The binder, a nanobody, covers a mostly helical patch on the cobalamin biosynthesis protein CbiX from Hydrogenophilus. This surface mixes glutamates and an arginine with a tyrosine and several small side chains.

Target sequence: MTATNHTAPHPEPTPRRALVLFAHGARNPEWAEPLRYAQSVLSERLPDHTVTVAFLEFLSPTLTEAVMELAPTHSEIVIVPWFVAEGGHLQRDLPQLVNNLATRYPAVQFSCFPPIGTLEPVIRAIADAVVATLSAS

Starting nanobody: QVQLVESGGGLVQAGGTLKLSCAASGSISLFHYLAWYRQAPGKQRELVASISSRGYTYYADSVKGRFTISKDNAENTLYLRMNSLKPEDTAVYYCKALKYLAGSTEKYWGQGTQVTVSS

Here is the predicted structure of the unmutated complex.
């Protein structure tokens, strides 16, 4: 969204930073609906970031495809693994994939969060949501 | 309970334009997620475009630049304007609305409207 209201615009620069919400995926696209809502909330709160969604399987884009689209126009890509916890293959495979992408796109600074389910505020929010759901019945 | 009714589908030649409407029987301003999905015969249903309660939009790559999603809260209507239509856009188009509540999720689907794009 541009910051100007004038009719004689200069092109707004593409944000230099991107945030990739990286999730498992499923064949049914409805699976991703909460993630796309989260994407919209983050985009509103972080107008200086491009916020996109990528998947391990079944839905497009994959992480590699998302990075390929972002890398030409962004100097920083932050990956947010949208998982409850680390599994064994996620512990090994995601760092390897990110390292391979960093080698392929050396002009881009990559970073990767821990899985969001391991962040203390998320754990607390999950507990609060469980309590609220029990009370709503 | 909210009902969603799609309209505006039909037969159109490739390169043409259609505007789909999804009329809601109640207020759409409270939904967190409004979207158009489509399903071609023998294919999985796919997300076409979505719009958040605050107006943030998403488009599938296959329609980006050609389709525009919008909503009118006063008329309780979701829209999809489809330009430069291709035969590959032939499908039944469904609108969907989601509202997240503290203990549940309200989900509503329309019955669908057919779009057929001839070469």
């Amino acid at each position: 969204m541009t910051a100007t209201n004038h009719t004689a615009p200069h092109p707004e620069p593409t944000p230099r930073r991107a945030l990739v919400l990286f999730a498992h995926g499923a064949r049914n696209p409805e699976w991703a609906e909460p993630l796309r809502y989260a994407q919209s909330v983050l985009s509103e709160r972080l107008p200086d970031h491009t916020v996109t969604v990528a998947f391990l399987e079944f839905l497009s884009p994959t992480l590699t495809e998302a990075v390929m689209e972002l890398a030409p126009t962004h100097s920083e890509i932050v990956i947010v693994p949208w998982f409850v916890a680390e599994g064994g293959h996620l512990q090994r495979d995601l760092p390897q994939l990110v390292n391979n992408l960093a080698t392929r796109y050396p002009a881009v600074q990559f970073s990767c969060f821990p899985p969001i389910g391991t962040l203390e505020p998320v754990i607390r929010a999950i507990a609060d949501a469980v309590v609220a759901t029990l009370s709503a019945s | 309970q909210v009902q969603l009714v799609e309209s505006g589908g039909g037969l159109v030649q490739a390169g043409g334009t259609l505007k789909l409407s999804c009329a809601a029987s109640g207020s759409i301003s409270l939904f967190h997620y409004l979207a158009w999905y489509r399903q071609a015969p023998g294919k999985q249903r796919e997300l076409v475009a979505s719009i958040s309660s605050r107006g943030y939009t998403y488009y599938a790559d296959s329609v980006k630049g050609r389709f525009t999603i919008s909503k009118d809260n006063a008329e309780n209507t979701l829209y999809l304007r489809m330009n430069s239509l291709k035969p590959e856009d032939t499908a039944v188009y469904y609108c969907k609305a989601l509202k997240y509540l503290a203990g549940s999720t309200e989900k509503y689907w329309g019955q669908g409207t057919q779009v057929t794009v001839s070469s």

Numbering runs sequentially along each chain, without an antibody scheme. At the start, the binder's CDR1 meets target Glu33 and Tyr37, CDR2 follows the helix from target Arg36 to Glu44, and CDR3 reaches from target Glu30 across to Thr133. Every structure and every shift in binding described here comes from computation, and none has been checked by experiment.

## Candidate 1: Y58L+G103S

Binder Tyr58 rests against target Arg36, while Gly103 grazes target Thr133 and Ala136. The pair is predicted to diminish binding. Leu58 touches target Arg36 and Gln39, and Ser103 meets Thr133, but the binder's framework Tyr37 loses contact with target Glu30. A flat ring may suit the arginine better than a branched chain does.

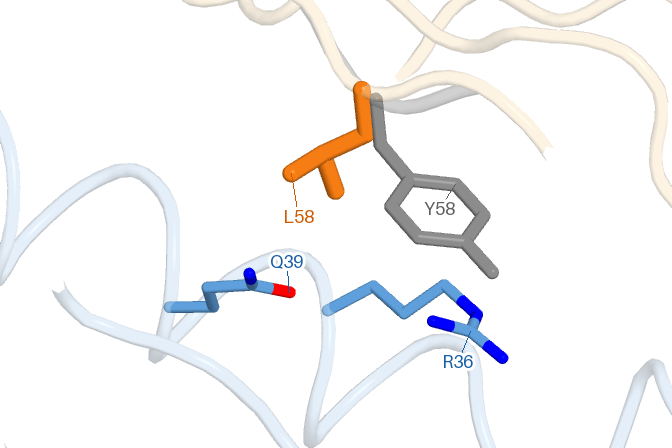
Y58L beside target Arg36 and Gln39, with the old side chain gray, the new one orange and target residues blue. Only one of the repeated predictions is pictured each time, with dashes for its possible hydrogen bonds; the text goes by what most predictions agree on, which may be fewer bonds.

## Candidate 2: S52R+Y100N

Binder Ser52 lies just within reach of target Ser40, and Tyr100 leans on target Tyr37. These mutations are predicted to diminish binding sharply. No reliable bound arrangement emerges. Arginine may crowd a small space, or asparagine may offer the target's ring too little nonpolar surface.

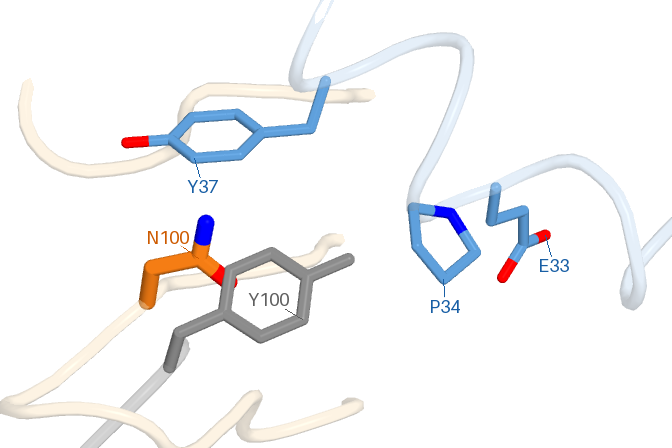
Y100N near target Glu33, Pro34 and Tyr37.

## Candidate 3: H32N+Y33F

In CDR1, His32 contacts target Tyr37, and Tyr33 contacts target Glu33. Predicted binding is essentially unchanged, so the starting design remains the running best. Asn32 keeps the Tyr37 contact and adds a hydrogen bond, while Phe33 touches target Glu33 and Arg36. The hydroxyl of binder Tyr33 appears dispensable.

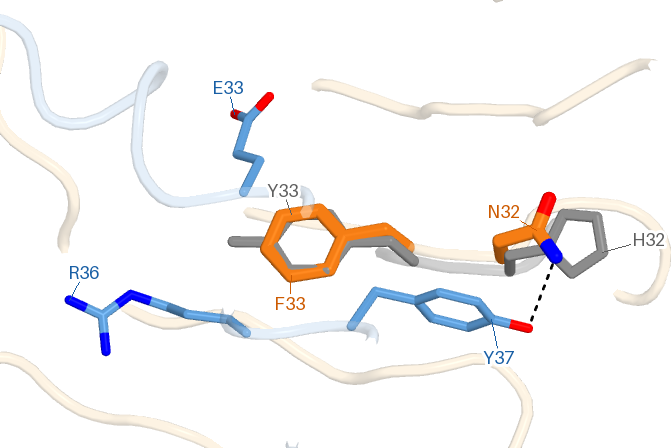
H32N+Y33F with target Glu33, Arg36 and Tyr37.

## Candidate 4: H32I+R54Q

Binder His32 sits against target Tyr37, and Arg54 forms a salt bridge with target Glu44. Replacing both is predicted to diminish binding greatly. The nanobody cannot be placed with confidence. Losing the charge pair could contribute, as could a poor fit of branched isoleucine.

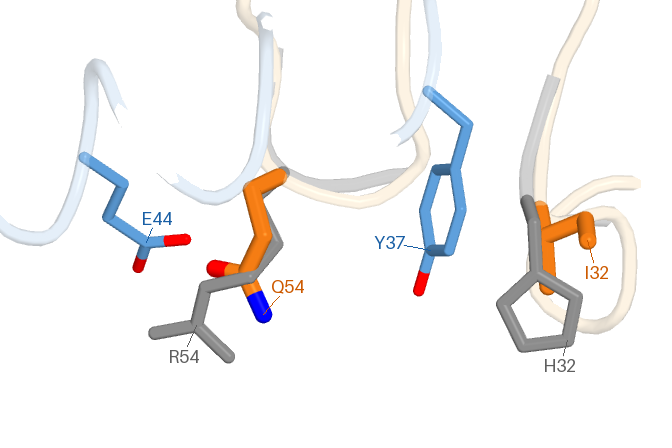
H32I+R54Q overlaid on the earlier pose, near target Tyr37 and Glu44.

## Candidate 5: H32Y+Y58L

Here the mutations replace binder His32, next to target Tyr37, and Tyr58, next to target Arg36. Modelled binding is heavily diminished, and the complex is too uncertain to read. Candidate 1 also carries Y58L and loses less, which hints that the larger ring at binder position 32 adds a penalty.

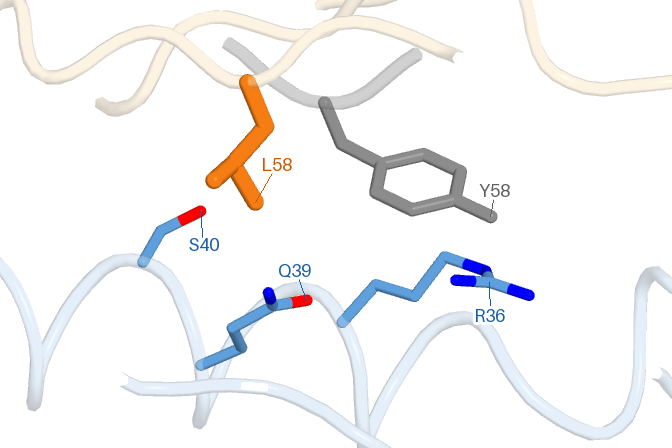
Y58L with target Arg36, Gln39 and Ser40.

## Candidate 6: Y58D+Y100G

Binder Tyr58 and Tyr100 cover target Arg36 and Tyr37, respectively. Exchanging them is predicted to diminish binding severely, with no dependable pose. Aspartate could in principle pair with the arginine, but any such gain is probably outweighed by removing two broad packing surfaces.

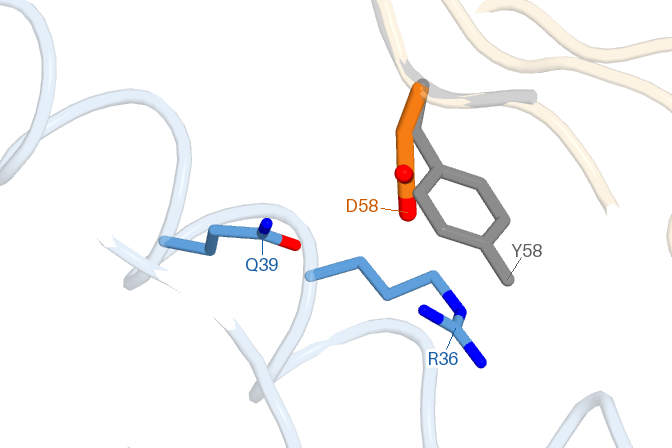
Y58D superimposed on the earlier pose, beside target Arg36 and Gln39.

## Candidate 7: Y33N+S52H

Binder Tyr33 lies against target Glu33, and Ser52 skims target Ser40. This combination is expected to diminish binding by a wide margin. With no trustworthy pose, the cause is uncertain: position 33 may need more nonpolar bulk, and position 52 may lack room for a ring.

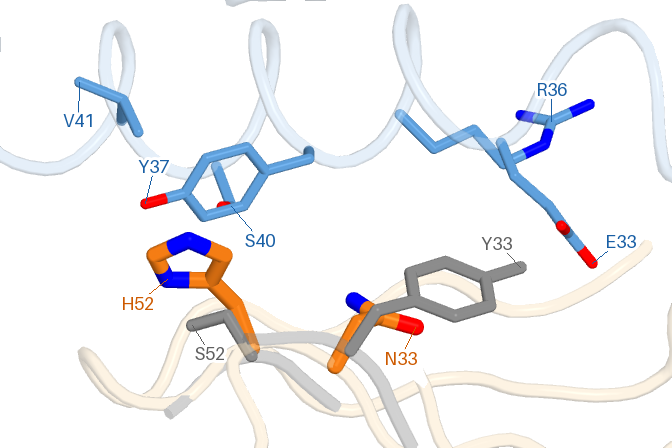
Y33N+S52H overlaid on the earlier pose, among target Glu33, Arg36, Tyr37 and Ser40.

## Candidate 8: Y33L+Y100M

Binder Tyr33 meets target Glu33, and Tyr100 meets target Tyr37. The pair is predicted to boost binding and becomes the running best. Leu33 and Met100 keep the same partners, while binder Ser52 gains a hydrogen bond to target Ser40 and Arg54 reaches target Val41. Slimmer nonpolar side chains may let CDR2 settle closer, though neither mutation can be credited alone.

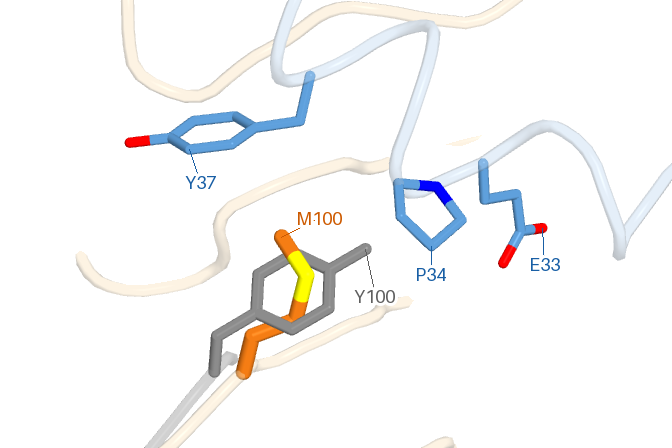
Y100M beside target Glu33, Pro34 and Tyr37.

## Candidate 9: R54G+Y56D

Binder Arg54 now touches target Val41 and pairs with Glu44. Binder Tyr56 spans target Ser40, Ser43 and Glu44, hydrogen bonding to the Glu44 backbone. The mutations are predicted to diminish binding. Gly54 only brushes target Ser40, and Asp56 contacts and hydrogen bonds to that serine alone, probably too little to replace the salt bridge and helix coverage.

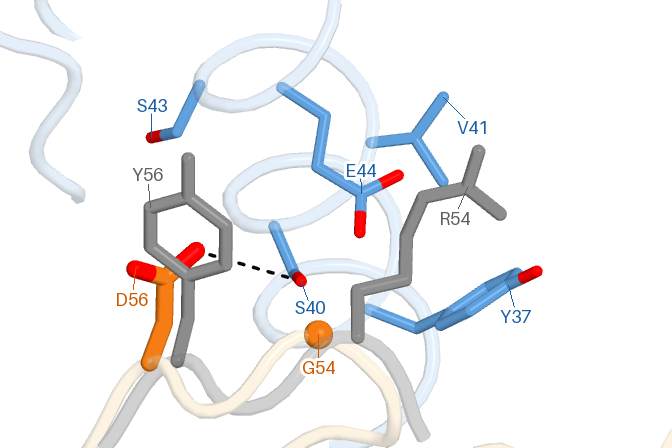
R54G+Y56D along target Ser40, Val41, Ser43 and Glu44.

## Candidate 10: A102R+E106Y

Binder Ala102 makes a backbone hydrogen bond to target Thr133, whereas Glu106 has no lasting target contact. Computed binding is diminished. Arg102 touches target Ala132 without that hydrogen bond, and Tyr106 finds no steady partner. A charged side chain may be ill suited to this alanine-rich stretch, although an indirect effect of E106Y remains possible.

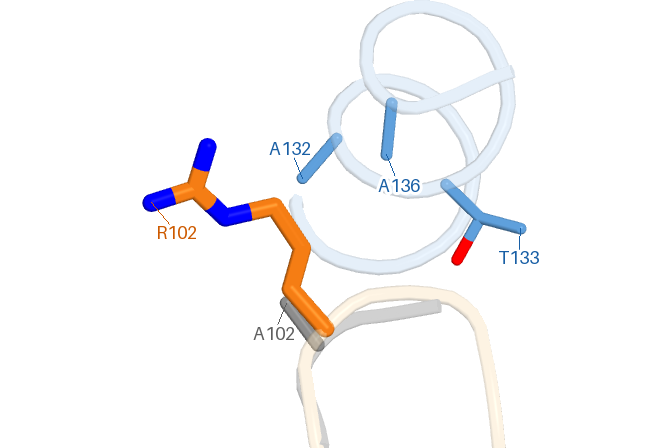
A102R near target Ala132, Thr133 and Ala136.

## Candidate 11: H32Y+S52Y

Binder His32 adjoins target Tyr37, and Ser52 hydrogen bonds to target Ser40. Two tyrosines here are predicted to diminish binding drastically, and no convincing complex results. Crowding is plausible, since every candidate so far that enlarges either position fares badly.

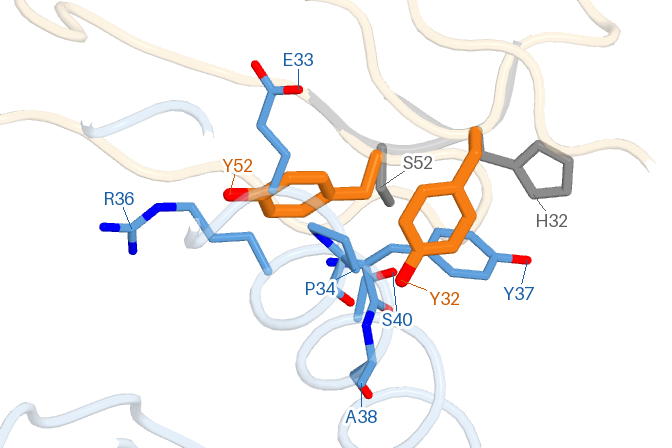
H32Y+S52Y placed on the earlier pose, with target Glu33, Arg36, Tyr37 and Ser40.

## Candidate 12: Y56T+K96H

Binder Tyr56 lies across target Ser40, Ser43 and Glu44, while Lys96 forms salt bridges with target Glu30 and Glu33. The change is predicted to boost binding, and both mutations join Y33L+Y100M in the running best. Thr56 contacts target Gln39 and Ser40, and His96 hydrogen bonds to Glu33. Binder Arg54 adds a contact with target Ser40, and binder Lys107 now pairs with Glu30, perhaps making up for the missing lysine.

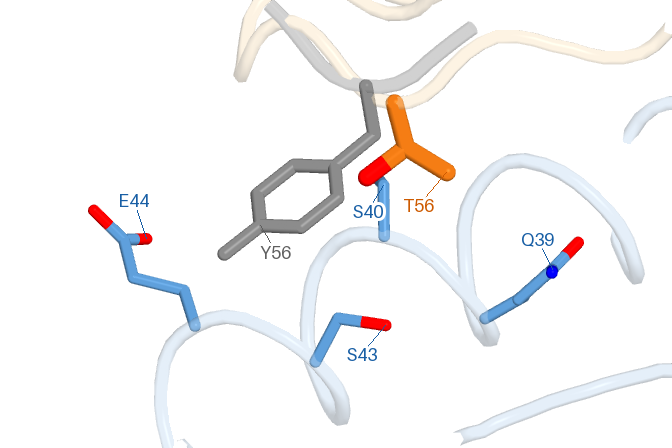
Y56T with target Gln39, Ser40, Ser43 and Glu44.

## Candidate 13: L33S+R54Q

Binder Leu33 rests on target Glu33, and Arg54 covers target Ser40 and Val41 while pairing with Glu44. These substitutions are predicted to diminish binding steeply, leaving the pose unresolved. Either could be responsible, as the result echoes both the small polar residue at position 33 in candidate 7 and R54Q in candidate 4.

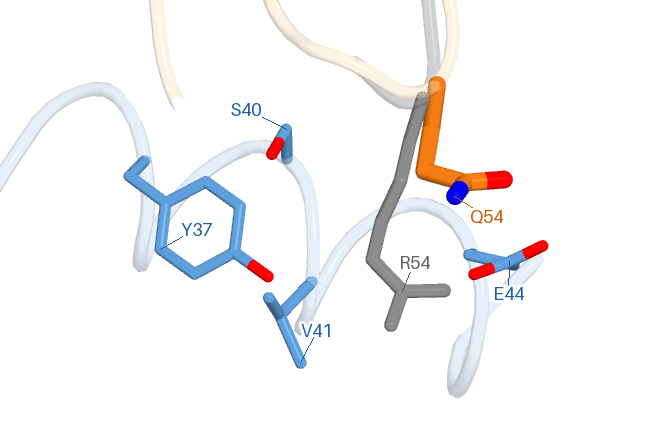
R54Q overlaid on the earlier pose, near target Tyr37, Ser40, Val41 and Glu44.

## Candidate 14: S53T+R54W

Binder Ser53 makes glancing contact with target Tyr37, and Arg54 runs along target Ser40, Val41 and Glu44. Together the mutations are expected to diminish binding. Thr53 stays marginal, while Trp54 keeps the arginine's neighbours and adds target Tyr37. The wider contact may not repay the lost salt bridge, or threonine may disturb the loop.

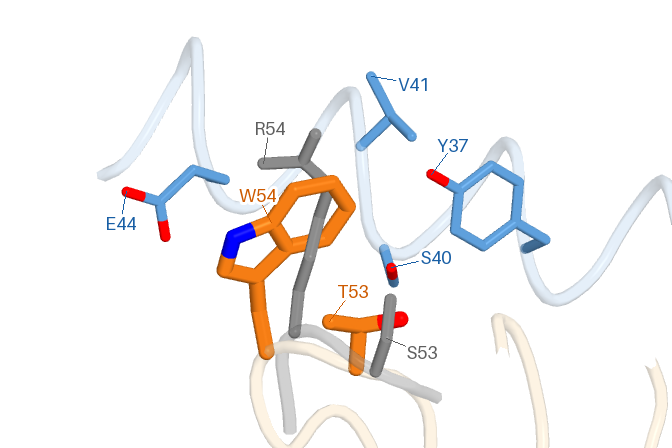
S53T+R54W beside target Tyr37, Ser40, Val41 and Glu44.

## Candidate 15: L98Y+G103Q

In CDR3, Leu98 sits against target Glu33, and Gly103 hardly reaches target Thr133. The pair is predicted to diminish binding. Tyr98 adds target Pro34, Gln103 meets target Ala136, and binder Lys107 gains a salt bridge with Glu33, while binder Leu47 loses target Pro29. These contacts, mostly gains, do not explain the decline.

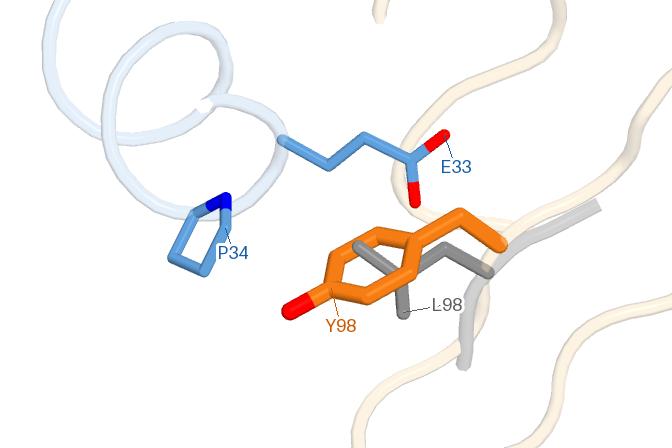
L98Y with target Glu33 and Pro34.

## Candidate 16: R54Y+A102L

Binder Arg54 contacts target Ser40 and Val41 and forms the Glu44 salt bridge, while Ala102 has its backbone hydrogen bond to target Thr133. The mutations are predicted to boost binding, and both are kept. Tyr54 covers target Tyr37, Ser40, Val41 and Glu44, Leu102 lies on target Ala132 and Thr133, and binder Met100 gains target Pro34. Added nonpolar contact probably offsets the lost polar bonds. Trp54 reaches the same residues in a losing candidate, so ring size or the accompanying mutation may make the difference.

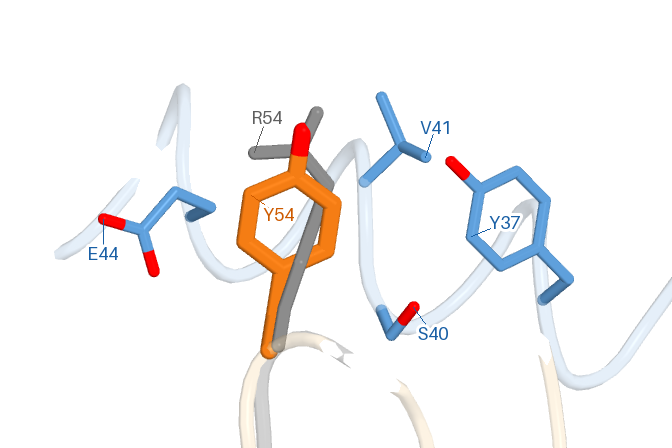
R54Y against target Tyr37, Ser40, Val41 and Glu44.

## The final design and what the target wants

Candidate 16 is the overall best. It carries Y33L+R54Y+Y56T+K96H+Y100M+A102L and is predicted to boost binding greatly over the start, with a confidently modelled interface.

Final sequence: QVQLVESGGGLVQAGGTLKLSCAASGSISLFHLLAWYRQAPGKQRELVASISSYGTTYYADSVKGRFTISKDNAENTLYLRMNSLKPEDTAVYYCHALKMLLGSTEKYWGQGTQVTVSS

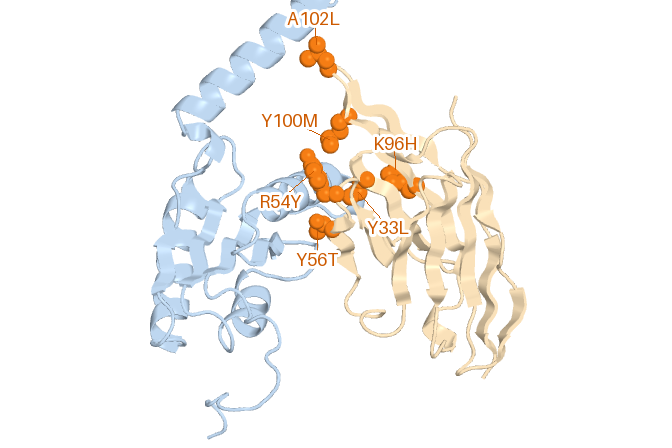
The whole final complex, with the target pale blue, the binder pale orange and side chains that differ from the start as orange spheres.

Because the mutations come in pairs, preferences at single positions are inferences. The predictions favor medium-sized nonpolar side chains at the centre: binder Leu33 and Leu98 against target Glu33, and Met100 against target Pro34 and Tyr37. Farther out, they favor binder Tyr54 along the helix from target Tyr37 to Glu44, together with Leu102 on target Ala132 and Thr133.

Target Ser40 suits small hydroxyl-bearing partners, binder Ser52 and Thr56, while target Arg36 stays covered by binder Tyr58 and Leu47. The acidic end of the patch keeps polar partners: binder His96 and Tyr37 hydrogen bond to target Glu33, and Lys107 pairs with target Glu30, which binder Trp109 also contacts.

On the binder, the predictions argue against bulky residues at 52, isoleucine or tyrosine at 32, small polar residues at 33, asparagine or glycine at 100, glutamine at 54, and loss of the ring at 58. They favor a close fit over simply adding contacts or preserving every salt bridge.